# Side-chain changes in a minibinder against a VapC ribonuclease

The target is a VapC toxin family PIN domain ribonuclease from unclassified Comamonadaceae.

Target sequence: MSLVTFGELRYGAEKSQQRTKALEALDHLRGLIPVIPADSAVAESYGTVRVHLERAGTPIGNNDLWIAAHALALNLTLISNSTREFERVPRLKLDNWVD

Starting minibinder: QKYPPALFDLGGPVDWDDPDSIKRAVNFLIAIAIRALGLNPEDIDYDKIKTFEDAVQWLKDNGLYDEFLDFVKNSSYYLQ

Co-folded model of the target and the binder:
Amino acid sequence: MSLVTFGELRYGAEKSQQRTKALEALDHLRGLIPVIPADSAVAESYGTVRVHLERAGTPIGNNDLWIAAHALALNLTLISNSTREFERVPRLKLDNWVD
Amino acid sequence: QKYPPALFDLGGPVDWDDPDSIKRAVNFLIAIAIRALGLNPEDIDYDKIKTFEDAVQWLKDNGLYDEFLDFVKNSSYYLQ
Repeated sequence: MSLVTFGELRYGAEKSQQRTKALEALDHLRGLIPVIPADSAVAESYGTVRVHLERAGTPIGNNDLWIAAHALALNLTLISNSTREFERVPRLKLDNWVD
Repeated sequence: QKYPPALFDLGGPVDWDDPDSIKRAVNFLIAIAIRALGLNPEDIDYDKIKTFEDAVQWLKDNGLYDEFLDFVKNSSYYLQ
């Protein structure tokens, strides 16, 4: 998973009424789907995609933009259970595996 | 068949106080396992897999845990 995806999951765990239990559950998840680090290539893709979406008048959420940039920079297919906003991103390989 | 190298996204924050939010995230994990391991969705008892602890135990009980980790690792070059 992207480090941005993990950041969103960690935010949910930190705000939980059962924080310790939520963090334990998150540890199980990250043991199954490891966190993928980002380097400066992700930031370069972020800038390029952001300008494109602004010029097209089709902005997406900032965290989704970072996630899309992460997939683009690494030439990975983004497998997401929420694809609506990602469909706006040019050249992004995108799929949803939830039926 | 092999699937393309992938970055997995759960579609936003999980509400860890909401069992339905957790179950949606667990169902995403099950979908990965189906594709990774060539499983038949009709053979899976989704109602018994409600937490990530259940998912880990389910993979282990079926002898699939190491194969699942190997699939995810090979789909992501940043764990090697």

All structures and binding effects described here are computed, and however reasonable they look, none has been measured.

## The N-terminal arm and helix 1

The first mutant is Y3H, in the binder's N-terminal loop, where tyrosine lies against target W97. It ranks about the same as the starting design, which remains the parent sequence. Histidine also reaches W97, so either ring seems adequate here.

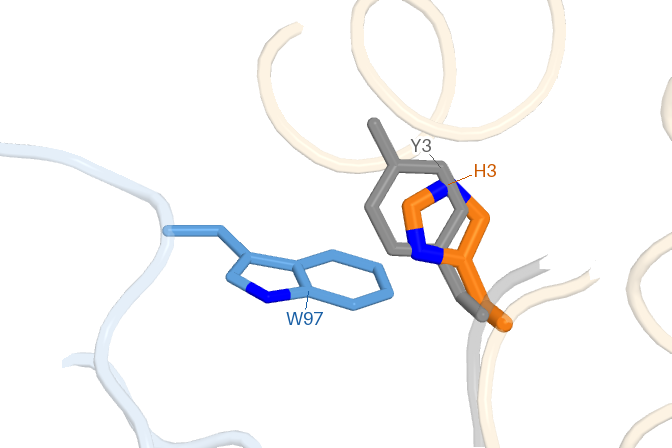
Y3H beside target W97, with the old side chain in gray, the new one in orange and the target in blue. Throughout, dashed lines are the polar contacts of just the one model drawn; the text follows the consensus of the predictions, so the two can differ.

L37N replaces a leucine in binder helix 1 that has no lasting contact with the target. The mutant is a better predicted binder and becomes the parent sequence. Asparagine stays clear of the target too, so any benefit is probably indirect. Elsewhere, binder P4 takes over from Y3 against target W97, and binder V72 meets target I33, but these shifts do not establish a cause.

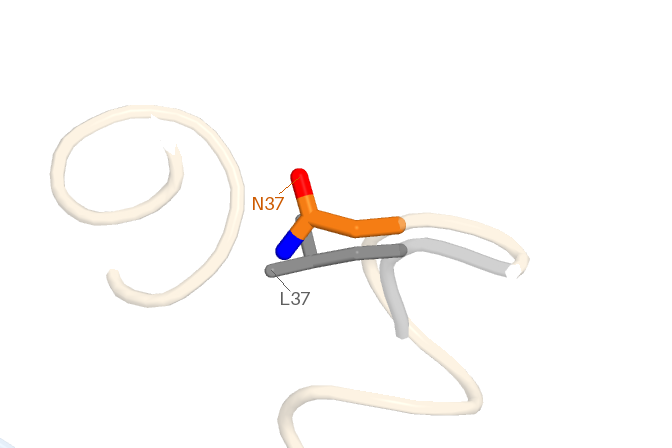
L37N, with no target residue near enough to be drawn.

P5L and R35F come together. Binder P5, in the N-terminal loop, forms a backbone hydrogen bond with target T77, while R35 in helix 1 rests on target W97 and hydrogen-bonds to its backbone. The modelled interaction gets weaker, and both changes are dropped. L5 keeps its backbone bond, whereas F35 touches W97 without the hydrogen bond. That loss or the removal of proline's rigidity could be responsible.

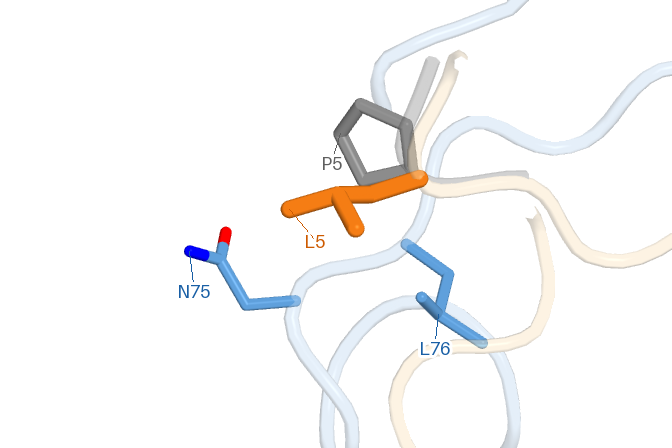
P5L near target N75 and L76.

L7I alters the binder's strand, where leucine sits among target M1, S2, I36, H70, A71, L76 and L78, and its backbone pairs with target T77 and I79. The ranking hardly moves, and leucine stays. Isoleucine preserves all these contacts, suggesting that this largely hydrophobic pocket accepts either shape.

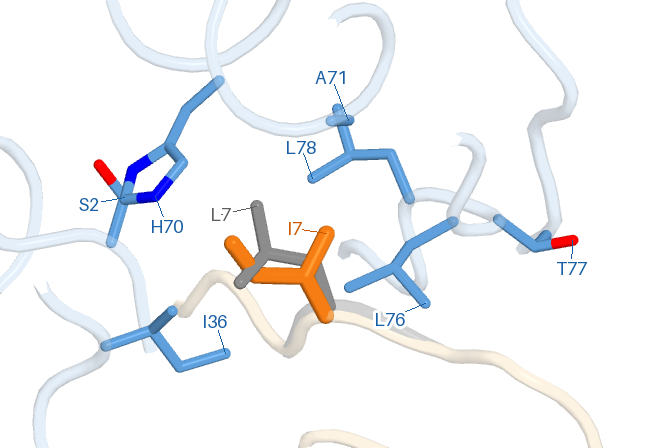
L7I among target S2, I36, H70, A71, L76, T77 and L78.

In helix 1, L29F enlarges a binder leucine that touches target L29 and I33. This mutant ranks worse and is set aside. Phenylalanine meets target L32 instead, and binder I32 loses touch with target I33. The rigid ring may be too bulky to settle between the surrounding side chains.

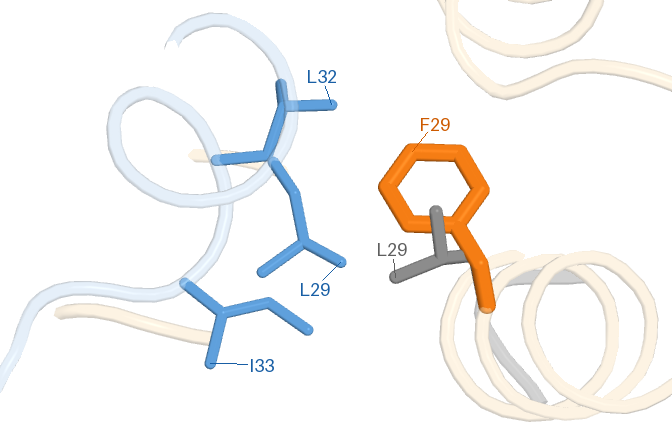
L29F facing target L29, L32 and I33.

Back on the binder's strand, F8R replaces a ring nestled against target I33, I79 and W97. The mutant is expected to be a much weaker binder and is discarded. Arginine still reaches I33 and W97 but loses I79. A charged group is probably costly in such a nonpolar site.

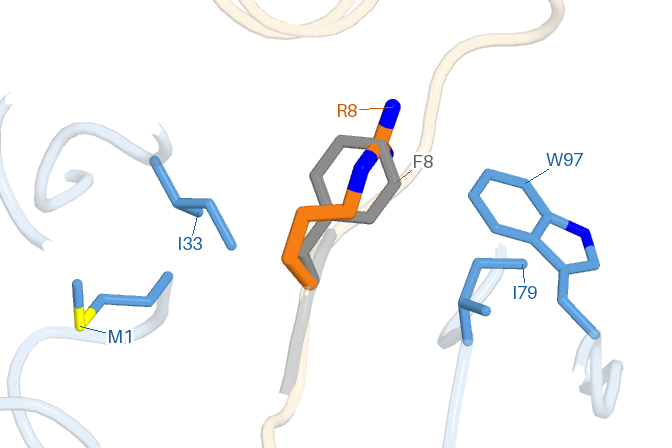
F8R among target M1, I33, I79 and W97.

## Helices 2 and 3 and the loops

A55L lengthens an alanine in binder helix 2 that makes no consistent target contact. The modelled interaction gets stronger, and this mutant is the new parent sequence. Leucine reaches target L32, which binder L29 now also touches, although binder Y65 slips away from it. The longer side chain likely fills spare room around this hydrophobic residue.

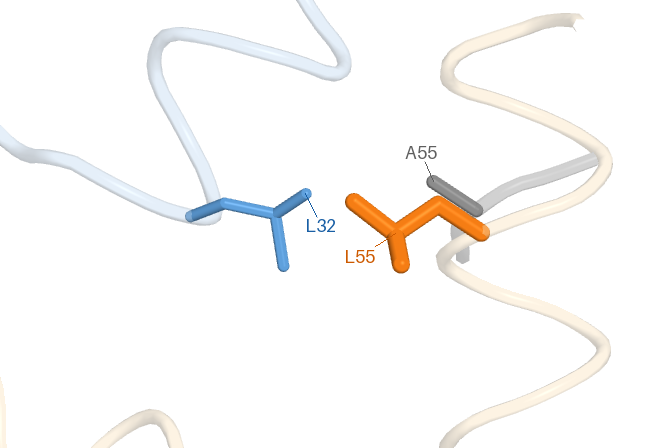
A55L next to target L32.

The next mutant combines D17Y and V72L. Binder D17, in the loop before helix 1, touches target S16 and Q17, hydrogen-bonding to S16 and to the backbone of Q17. Binder V72 in helix 3 touches target I33. The result is a far poorer predicted binder, so neither change is kept. Y17 still lies against Q17 but forms neither hydrogen bond, while L72 adds contact with target L32. Losing the polar anchor is a plausible cause, though crowding by L72 cannot be excluded.

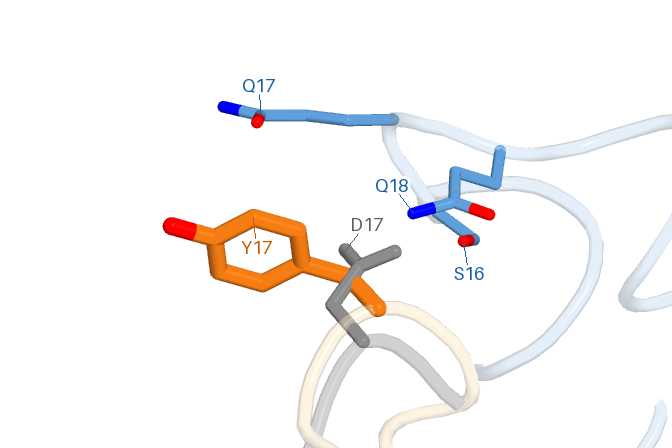
D17Y near target S16, Q17 and Q18.

F52Y adds a hydroxyl to a ring in binder helix 2 that leans on target A25 and L29. It ranks worse, and phenylalanine is retained. Tyrosine keeps only the L29 contact and gains no hydrogen bond to the target. Its hydroxyl may suit this nonpolar patch poorly.

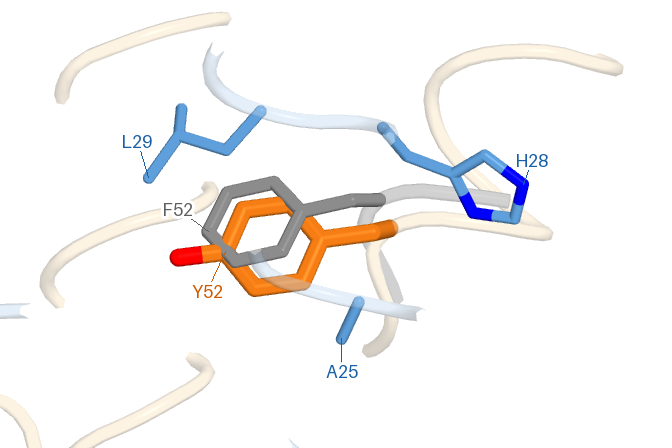
F52Y beside target A25, H28 and L29.

S76Q and L79K alter the binder's C-terminal end. S76 in helix 3 touches target I36, while L79 in the tail has no regular target contact in the parent sequence. This mutant is expected to be a stronger binder, and both changes are carried forward. Q76 keeps the I36 contact and hydrogen-bonds to the backbones of target M1 and P34, while K79 stays off the target. Glutamine's longer reach is an appealing explanation, but lysine may also help by replacing a hydrophobic group, and the pair is not separated.

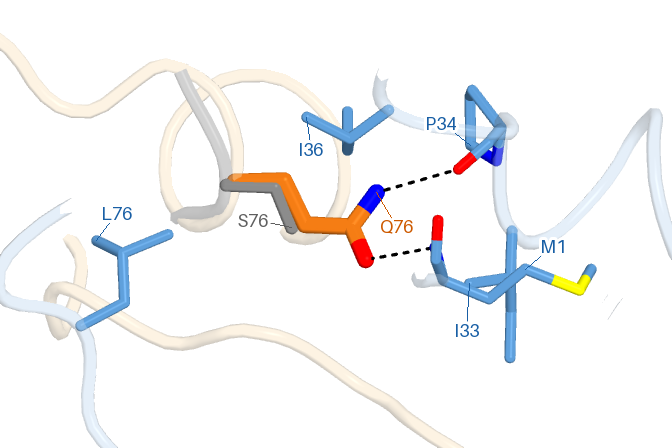
S76Q among target M1, I33, P34, I36 and L76.

## The strand and the face of the target helices

F8W enlarges the binder ring that meets target I33, I79 and W97. The mutant is a poorer predicted binder, so F8 stays. Tryptophan touches the same residues, but neighboring binder L7 loses target I36. Taken with F8R, this suggests a site that selects for size as well as nonpolar character.

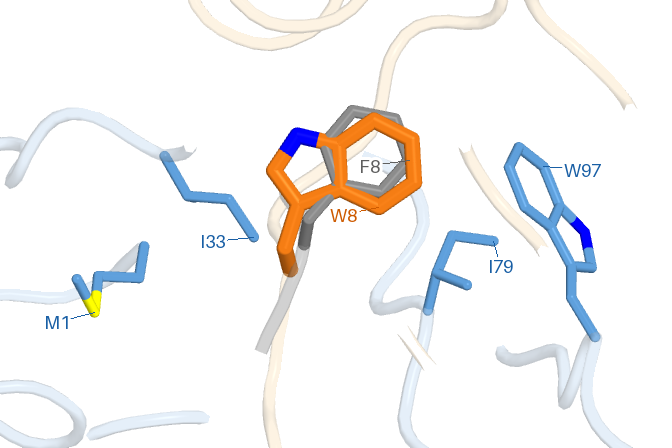
F8W among target M1, I33, I79 and W97.

V14P changes a binder loop residue lying against target L9. The modelled interaction is essentially unchanged, and valine is kept. Proline also touches L9, so a compact nonpolar side chain appears sufficient.

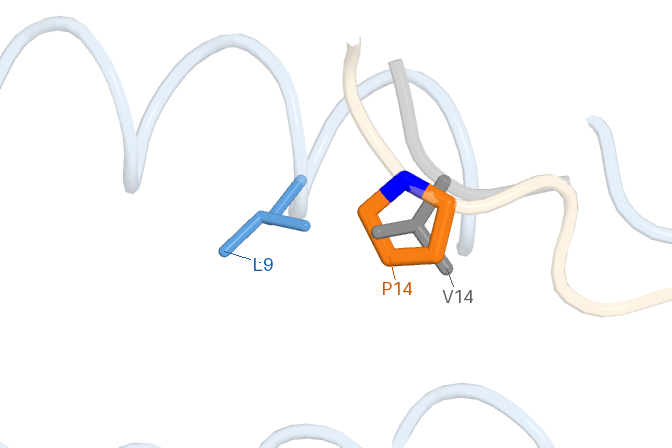
V14P beside target L9.

L29A is paired with Y78F. Binder L29 now touches target L29, L32 and I33, while Y78 in the tail only grazes target L76. The mutant ranks level with the parent sequence and is not adopted. A29 gives up the leucine's contacts, and F78 remains marginal. Either both changes matter little, or their effects cancel.

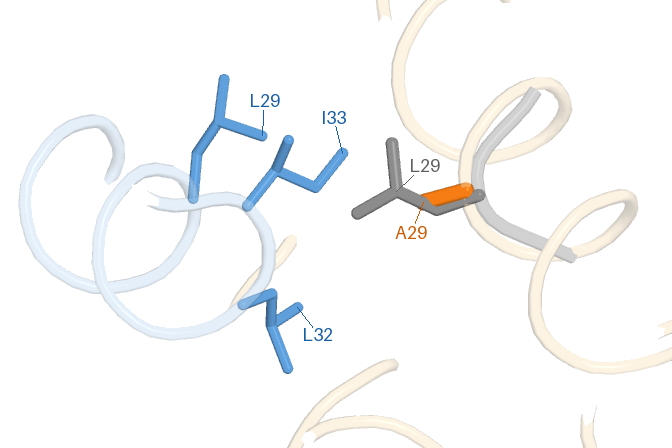
L29A, from the double mutant, facing target L29, L32 and I33.

W16F shrinks a binder loop residue that spreads across target L9, G12, A13, A22, A25 and L26 and hydrogen-bonds to the L9 backbone. Predicted binding is about as strong as before, and tryptophan remains. Phenylalanine loses the hydrogen bond and the L9 contact but covers the rest. Aromatic cover over these mostly small residues probably matters more than that bond.

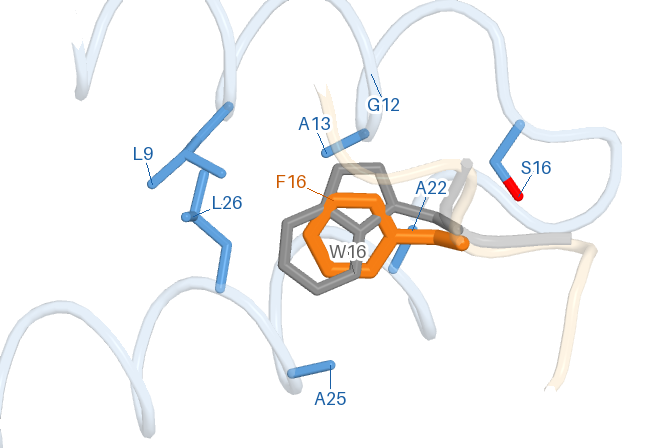
W16F against target L9, G12, A13, S16, A22, A25 and L26.

## Around target L32

L29A on its own removes the binder side chain that touches target L29, L32 and I33. It ranks about the same, leaving the parent sequence in place. Alanine has no lasting target contact, but binder I32 regains target I33, perhaps compensating. Together with L29F, this suggests the position tolerates trimming better than added bulk.

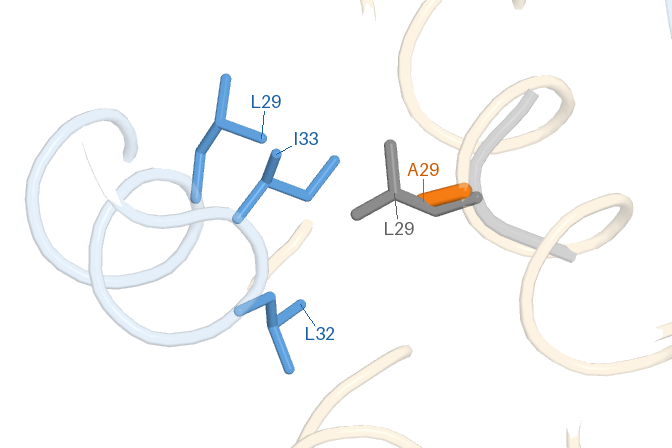
L29A alone, facing target L29, L32 and I33.

Y65F removes the hydroxyl from a residue in binder helix 3 that only brushes target L32. The mutant is neither a better nor a poorer predicted binder and is not kept. Phenylalanine is just as peripheral, which likely explains the indifference.

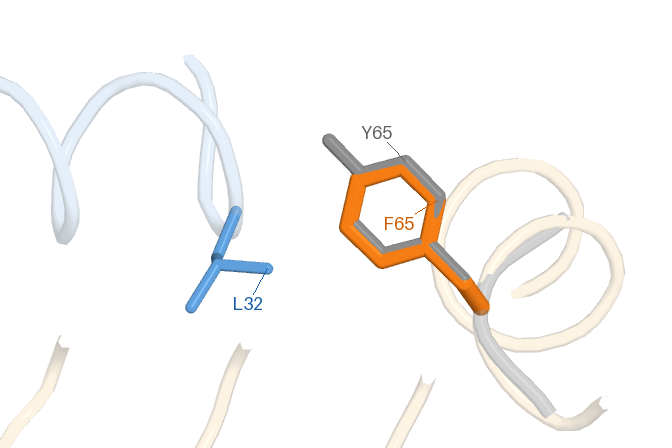
Y65F near target L32.

## What the predictions favor

The best design carries L37N, A55L, S76Q and L79K. It ranks far better than the starting design, and its interface is predicted with confidence.

Final minibinder: QKYPPALFDLGGPVDWDDPDSIKRAVNFLIAIAIRANGLNPEDIDYDKIKTFEDLVQWLKDNGLYDEFLDFVKNSQYYKQ

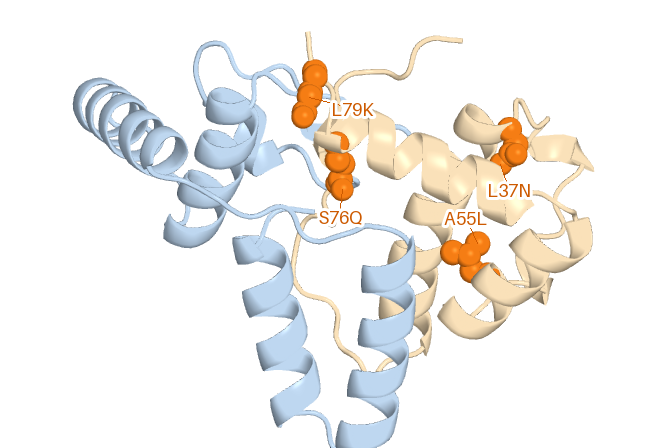
The final complex, with the target in pale blue, the binder in pale orange and the changed side chains as orange spheres.

The predictions favor a binder whose strand pairs with target T77 and I79, with leucine or isoleucine at position 7 and phenylalanine at position 8. Binder position 16 accepts tryptophan or phenylalanine over the target's helices, and position 52 prefers phenylalanine to tyrosine. Leucine at 55 joins binder V56, F68 and L69 around target L32.

Polar contacts at the edges also look worth keeping: binder D17 to target S16 and Q17, R35 to the backbone of target W97, and Q76 to the backbones of target M1 and P34. Each was changed only alongside another residue, so that evidence is less direct. Away from the target, asparagine is favored over leucine at binder position 37.

The predictions argue against a charge or a larger ring at binder position 8, an aromatic ring at 29 and a hydroxyl on the ring at 52.